Substitutions in a minibinder against an MLPTv-like winged helix-turn-helix protein

The target is an MLPTv-like winged helix-turn-helix domain-containing protein from Thermoplasma.

Target sequence: MIKGKLENNYDMTDDEVKLLMFIKNHGGKVPLYRIKNESGVKDPEAVLKNLFDYGFAADDKERLGEKIILTNEGEFVGQAIRTREEKERIEKLKKEKKEKIKNRSSAQTQ

Starting binder: SIMDGLSPEERERVEKGLKWLRFARNQGVSLEEGKKLLKQKLKFSPKEIKRVVAAFREEMEAEQ

Computed backbone of the complex, before any changes:
Amino acid sequence: MIKGKLENNYDMTDDEVKLLMFIKNHGGKVPLYRIKNESGVKDPEAVLKNLFDYGFAADDKERLGEKIILTNEGEFVGQAIRTREEKERIEKLKKEKKEKIKNRSSAQTQ
Amino acid sequence: SIMDGLSPEERERVEKGLKWLRFARNQGVSLEEGKKLLKQKLKFSPKEIKRVVAAFREEMEAEQ
């Protein structure tokens, strides 16, 4: 059970989010060597340990510790973050499109 | 309170769901999407989700 994470309602660091989303973007299961070599996180072992401590990631028990999985809780967190990021991306595109239309209208009033 | 009349196990599930809905809210996720995530990722039943949502709304109303 992961009591501390639920009670604290804490925010993850940027690197923790980055690593969690790296695993999620690889289908929720990824070899450890990819985390170390490809995640882009400065200290991937320390960040991964934190994800273990929060209960968002774990060793894949079906293999000899060579793959890291997101737990059900990690999947919940990852999907919530993805939903927020997609919402923000869509709103940014809407703003950029409105600004383009406004600028073209100002330049070509006839 | 919707907690009245629940077994200890049922109360624990509702408290767990509340903590997760608070997290989702802090991420800007709508209540409807939070309910979907409880079902899909944490395997909450429809009955459990109904209880969690009721308790969550009571909590939000009490904060006003």
């Amino acid at each position: 059970m992961i009591k501390g994470k639920l009670e604290n309602n804490y925010d993850m660091t940027d690197d923790e989010v980055k690593l969690l989303m790296f695993i999620k973007n690889h289908g929720g299961k990824v070899p450890l060597y990819r985390i170390k070599n490809e995640s882009g996180v400065k200290d991937p072992e320390a960040v991964l340990k934190n994800l273990f401590d929060y209960g968002f990631a774990a060793d894949d028990k079906e293999r000899l510790g060579e793959k890291i999985i997101l737990t059900n809780e990690g999947e919940f967190v990852g999907q919530a973050i993805r939903t927020r990021e997609e919402k923000e991306r869509i709103e940014k595109l809407k703003k950029e499109k409105k600004e383009k239309i406004k600028n073209r209208s100002s330049a070509q009033t006839q | 309170s919707i907690m009245d009349g629940l077994s200890p196990e049922e109360r624990e599930r509702v408290e767990k769901g509340l903590k997760w809905l608070r997290f989702a809210r802090n991420q800007g996720v709508s209540l409807e999407e939070g309910k979907k995530l409880l079902k899909q990722k944490l395997k909450f039943s429809p009955k459990e989700i109904k209880r969690v949502v009721a308790a969550f709304r009571e909590e939000m109303e009490a904060e006003q």

Every structure and binding outcome described here is computed, not measured.

1. Q: The binder's E12 has no lasting target contact, while L38 in helix 2 rests against target F76. What does E12->Q + L38->P do?
A: Computed binding goes down sharply, and the starting design remains the incumbent, the best so far. The variant cannot be placed reliably on the target. Proline probably disrupts helix 2, though the substitutions are not tested separately.

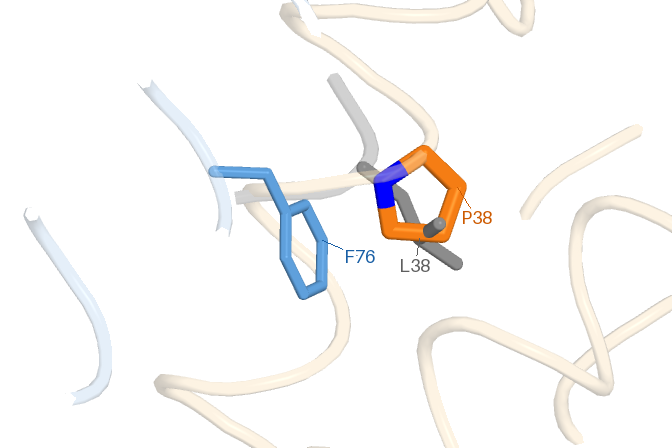
L38->P near target F76, overlaid on the earlier pose, with the old side chain gray, the new one orange and target residues blue. Only one of the repeated predictions is pictured each time, with dashes for its possible hydrogen bonds; the text follows the consensus of the predictions, so the two can differ.

2. Q: Binder Q27 hydrogen-bonds to target R84. Binder K41 lies against target E75 and F76, forming a salt bridge with E75 but sitting near the target's positive K24. How does Q27->L + K41->F fare?
A: It is predicted to bind much better and becomes the incumbent. L27 meets target A80 and R84, while F41 covers E75, F76 and Q79. Added nonpolar contact and relief of charge repulsion plausibly outweigh the lost polar bonds, though neither substitution can be credited alone.

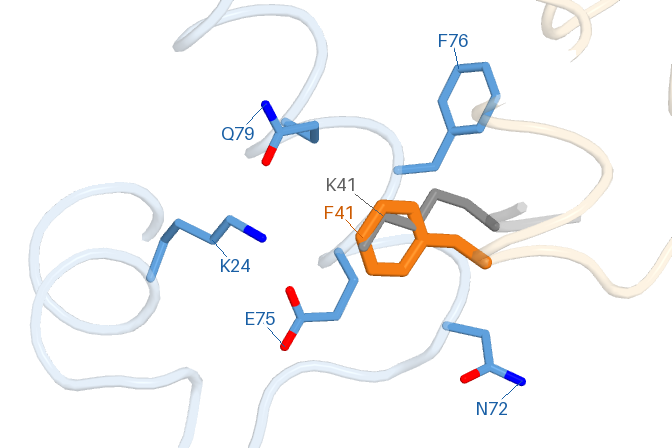
K41->F with target K24, N72, E75, F76 and Q79.

3. Q: Binder L38 touches target F76, and loop residue K43 has no regular partner. What follows from L38->F + K43->Y?
A: Computed binding goes down steeply, so both are discarded. No dependable binding arrangement emerges. A rigid ring may not fit where leucine does, but the loop substitution could also be responsible.

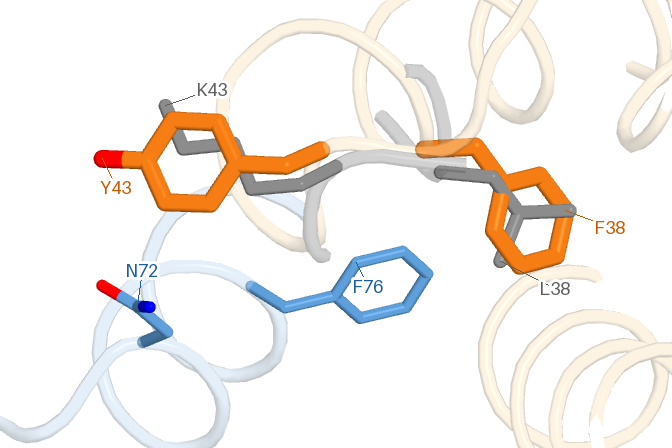
L38->F + K43->Y with target N72 and F76.

4. Q: In binder helix 1, W20 spans target F56, E73, F76 and V77, and F23 contacts V77. What happens with W20->M + F23->I?
A: The variant is predicted to bind better and takes over as incumbent. M20 keeps E73 and F76, while I23 grazes F56 and V77. Binder L27 loses target R84, and binder L42 loses F76. The thinner contacts do not explain the gain; perhaps smaller side chains let the helix settle more comfortably.

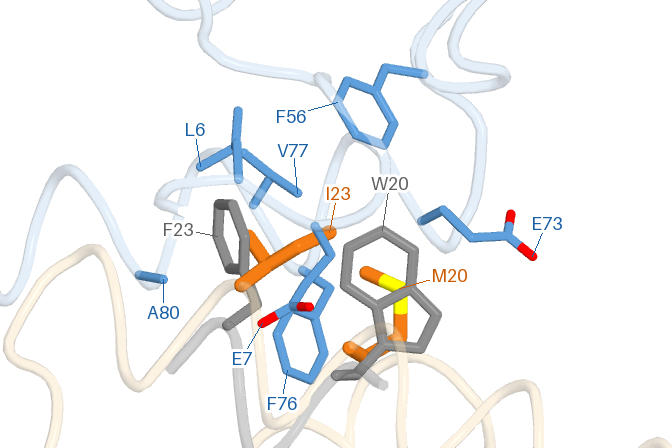
W20->M + F23->I with target F56, E73, F76, V77 and neighbors.

5. Q: Binder G34 only brushes target F76, and E63 in helix 3 holds no contact. Does G34->A + E63->A matter?
A: Computed binding is essentially unchanged, and the incumbent stays. A34 also just brushes F76, A63 stays free, and binder L42 regains F76. The added methyl at 34 apparently buries little.

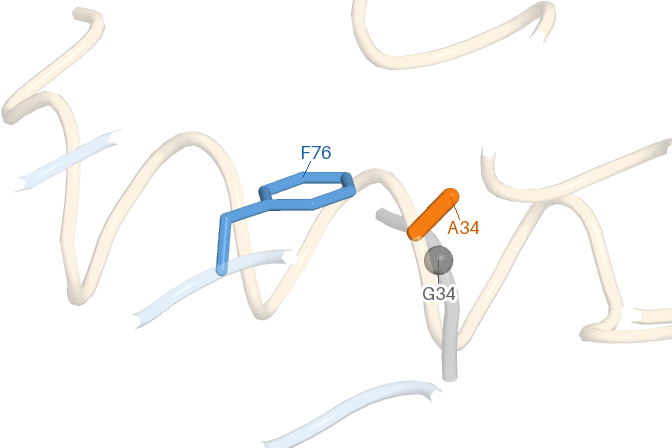
G34->A beside target F76.

6. Q: Neither E59 nor E63 of the binder engages the target consistently. What about E59->R + E63->V?
A: The variant is predicted to bind about as well and is not kept. V63 reaches target K3, while R59 finds no partner. Charge at this end of the binder seems unimportant.

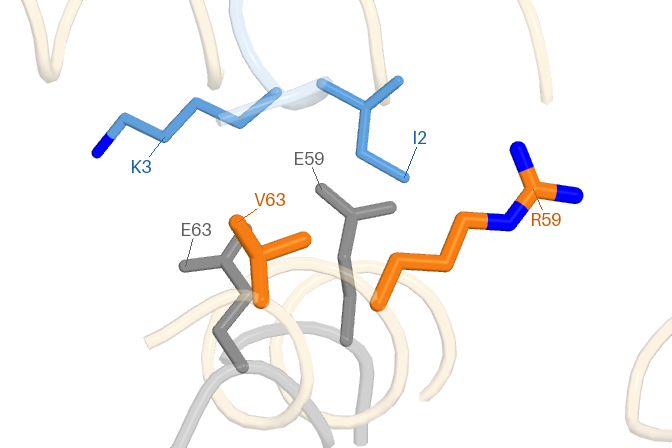
E59->R + E63->V with target I2 and K3.

7. Q: Binder R25, in helix 1, lacks a stable contact, as does E59. How does R25->N + E59->L compare?
A: Computed binding holds level, leaving the incumbent in place. N25 stays free, L59 skims target I2, and binder N26 gains a hydrogen bond to target D11. These peripheral contacts probably add little.

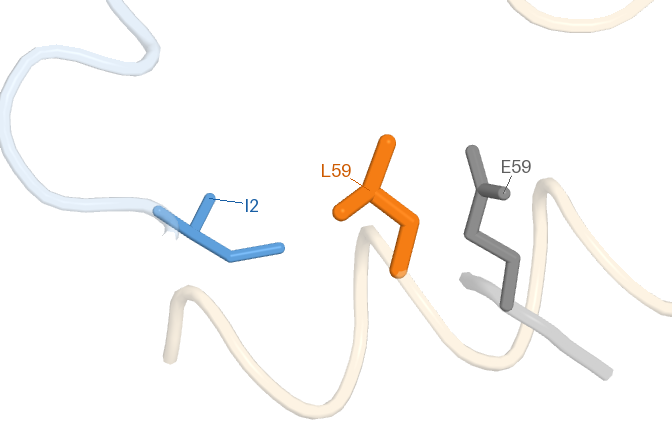
E59->L beside target I2.

8. Q: Binder G34 lies at the edge of target F76, and E63 is unpartnered. What does G34->I + E63->D bring?
A: Computed binding hardly moves, and neither is adopted. I34 still only grazes F76, and D63 stays free. Binder K16 now lies against target E73, and binder L42 against F76. Position 34 seems to tolerate bulk without profiting from it.

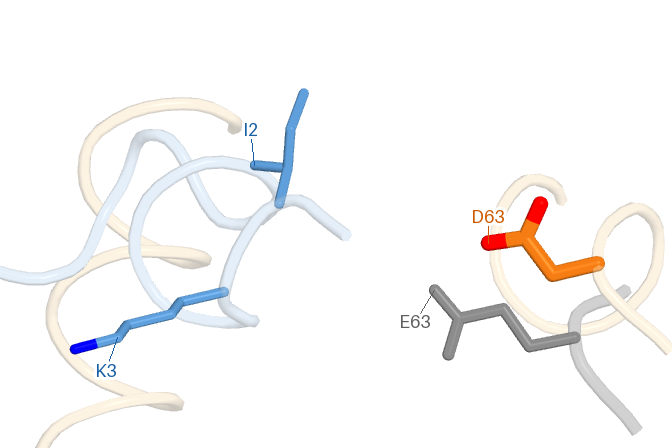
E63->D with target I2 and K3.

9. Q: Binder F41 covers target E75, F76 and Q79, while R25 has no steady partner. What is the effect of R25->Y + F41->Y?
A: The variant is predicted to bind similarly, so the incumbent stands. Y25 stays free. Y41 preserves the ring's contacts and adds a hydrogen bond to target K24, which may only repay the cost of drawing the hydroxyl out of water.

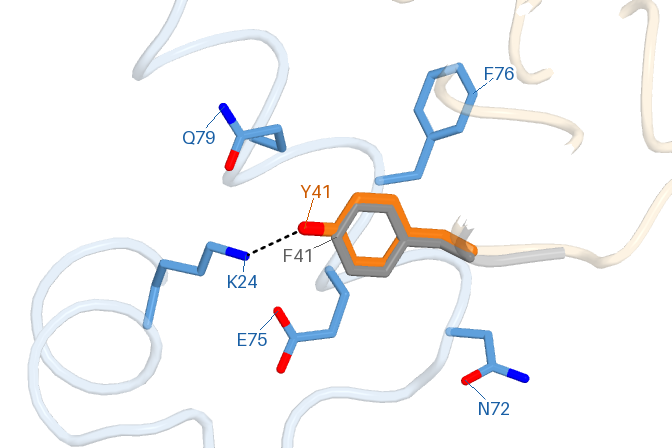
F41->Y with target K24, N72, E75, F76 and Q79.

10. Q: Binder E33 in helix 2 touches and hydrogen-bonds to target T83, whereas E63 is unengaged. How does E33->H + E63->K do?
A: Computed binding stays about the same, and the variant is set aside. H33 reproduces both interactions with T83, and K63 remains free. A negative charge at 33 appears unnecessary.

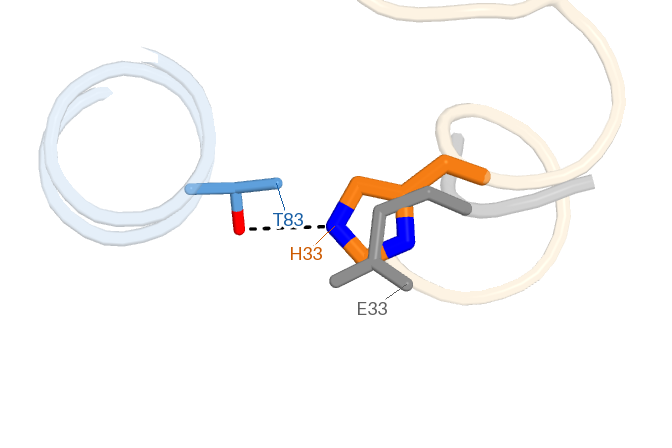
E33->H beside target T83.

11. Q: In the incumbent, binder N26 has no persistent contact, and E33 bonds to target T83. What comes of N26->S + E33->D?
A: There is no clear shift in computed binding, and neither is retained. S26 stays free, while the shorter D33 trades T83 for a salt bridge with target K87. One polar interaction may simply replace another.

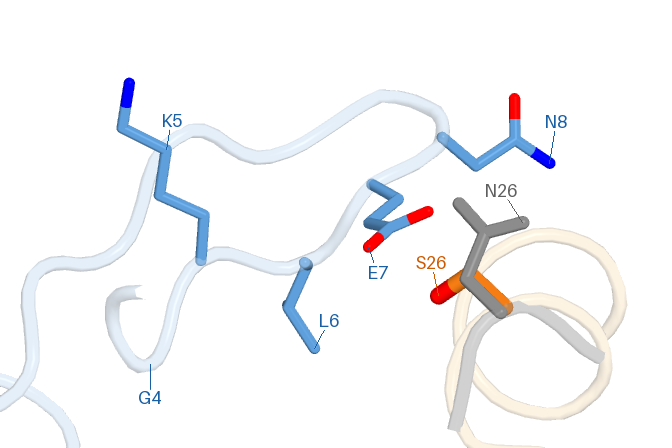
N26->S with target G4, K5, L6, E7 and N8.

12. Q: Binder R22 lacks a regular partner, and A24 sits against target F76. What does R22->K + A24->G do?
A: The variant is predicted to bind comparably, and the incumbent remains. K22 meets target Y10, G24 retains only a faint touch on F76, and binder N26 hydrogen-bonds to the backbone of target N9. Small gains may offset the lost methyl.

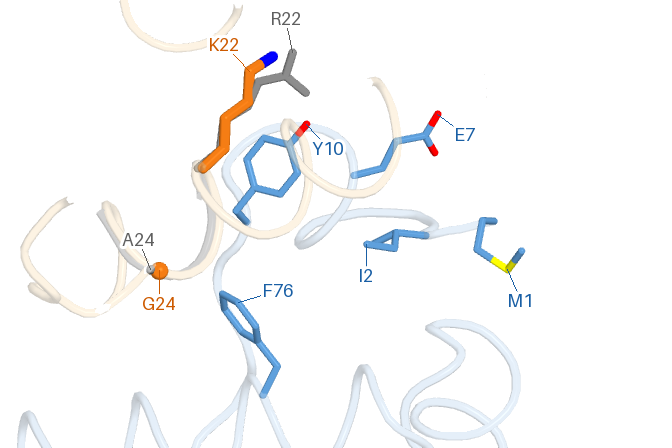
R22->K + A24->G with target E7, Y10, F76 and neighbors.

13. Q: Binder L42 in helix 2 contacts target N72 and E73, while N26 is free. How does N26->Q + L42->Y turn out?
A: Computed binding goes down, and both are dropped. Yet Q26 reaches target N9 and Y10, and Y42 touches N72 and F76 and hydrogen-bonds to E73. These contacts do not account for the decline; tyrosine's bulk may be awkward here, but it is not tested alone.

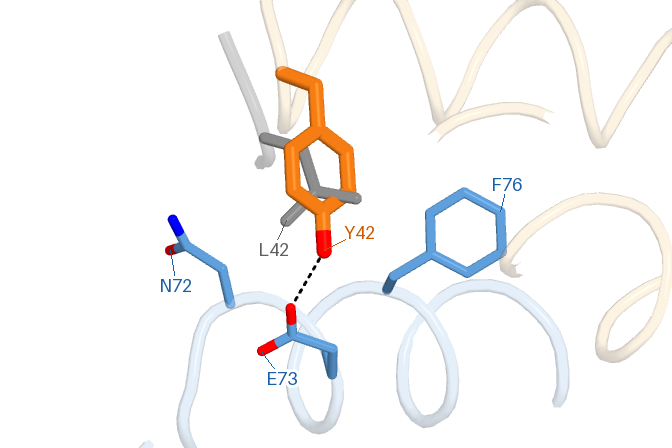
L42->Y with target N72, E73 and F76.

14. Q: Binder K19 in helix 1 leans on target Y10, and R25 is unpartnered. What happens with K19->I + R25->K?
A: Computed binding is much as before, so the incumbent is unchanged. I19 gives up Y10 and grazes target E7, while K25 stays free. The lysine's contact with Y10 thus looks dispensable.

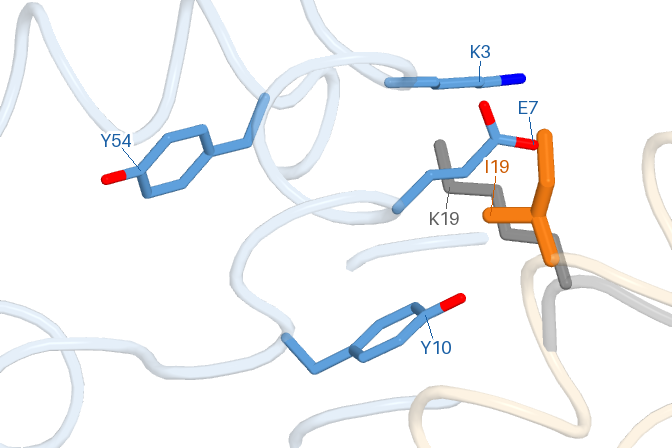
K19->I with target K3, E7, Y10 and Y54.

15. Q: Binder R22 holds no contact, and loop residue G28 lightly touches target K87. What does R22->W + G28->Q yield?
A: The variant is predicted to bind about equally and is passed over. W22 rests against target L6, while Q28 has no lasting partner. Nonpolar contact near the target's N-terminus seems to earn little.

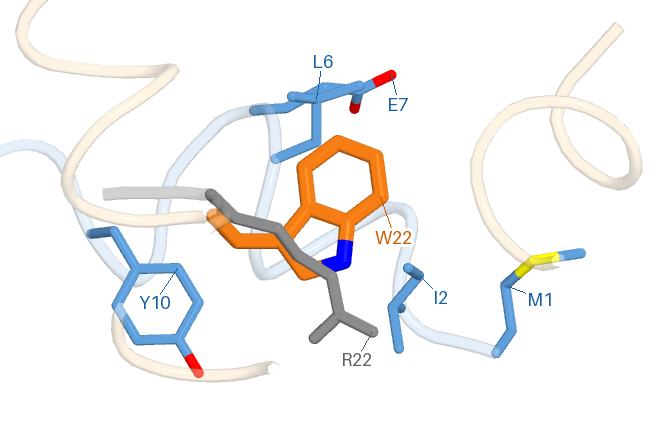
R22->W with target L6, E7, Y10 and neighbors.

16. Q: Binder L37 in helix 2 nestles against target F76, Q79 and A80, and E59 is free. How does L37->V + E59->D fare?
A: It is predicted to bind far worse and is rejected. V37 keeps F76 and Q79 but loses A80, although binder L42 regains F76. D59 stays free. Since position 59 tolerated arginine and leucine, valine's shorter reach and weaker helix preference are the likelier causes.

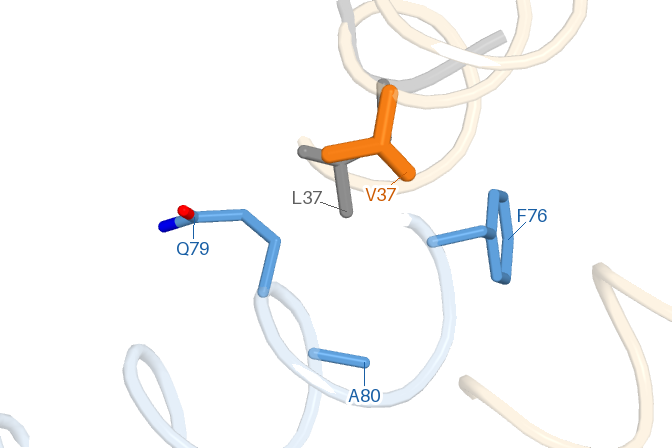
L37->V with target F76, Q79 and A80.

17. Q: Binder K19 contacts target Y10, and G28 skims target K87. What follows from K19->R + G28->E?
A: Computed binding goes up, making this the incumbent. R19 hydrogen-bonds to the backbone of target Y54, E28 has no stable partner, and binder L42 recovers F76. Arginine's long reach and hydrogen-bonding tip offer a plausible reason, though E28 could contribute through its charge.

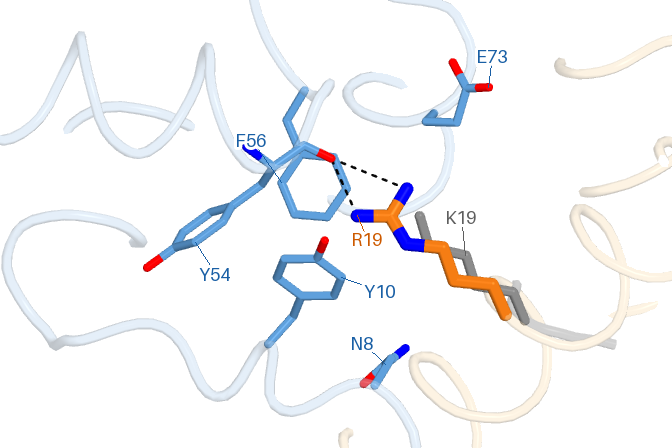
K19->R with target N8, Y10, Y54, F56 and E73.

18. Q: Binder A24 lies against target F76, while E63 is unengaged. What does A24->K + E63->M do?
A: The variant is predicted to bind worse and is not kept. The binder's new K24 still touches F76 and M63 stays free, but binder L42 loses target N72. Position 63 has tolerated varied substitutions, so a long, charged side chain crowding F76 is the likelier problem.

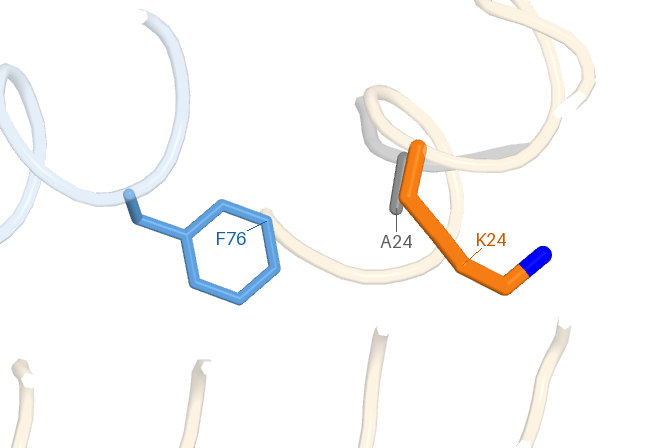
A24->K beside target F76.

The best design is variant 17, predicted to bind far better than the start, with a confidently modelled interface. It carries K19->R + W20->M + F23->I + Q27->L + G28->E + K41->F.

Final binder: SIMDGLSPEERERVEKGLRMLRIARNLEVSLEEGKKLLKQFLKFSPKEIKRVVAAFREEMEAEQ

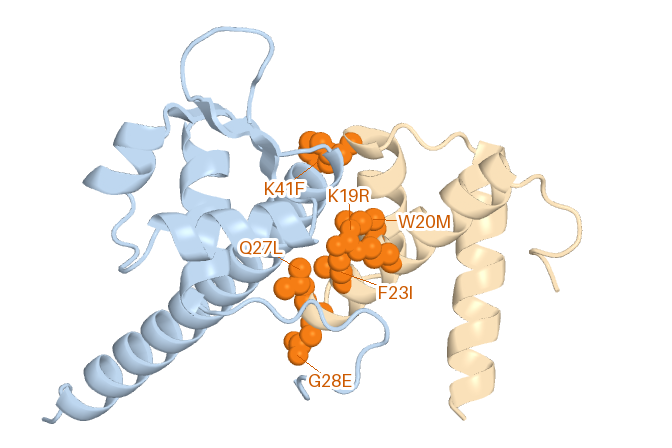
The final complex, with the target pale blue, the binder pale orange and side chains that differ from the start as orange spheres.

The predictions favor a nonpolar face built around target F76, which binder M20, A24, L37, L38, F41 and L42 all touch. They favor a small residue at binder position 24, leucine at 37, 38 and 42, and phenylalanine or tyrosine at 41. In helix 1, medium-sized hydrophobic side chains suit the target: M20 at E73 and F76, I23 at F56 and V77, and L27 at A80 and I81, with loop residue V29 also meeting A80.

Polar contacts line the rim: binder K16 with target E73, binder R19 with the backbone of target Y54, and binder E33 with target T83, where histidine also serves. Binder positions 22, 25, 34, 59 and 63 appear tolerant but offer little.

The predictions argue against proline or phenylalanine at binder position 38, valine at 37, tyrosine at 42 and lysine at 24, although each was tested only alongside another substitution.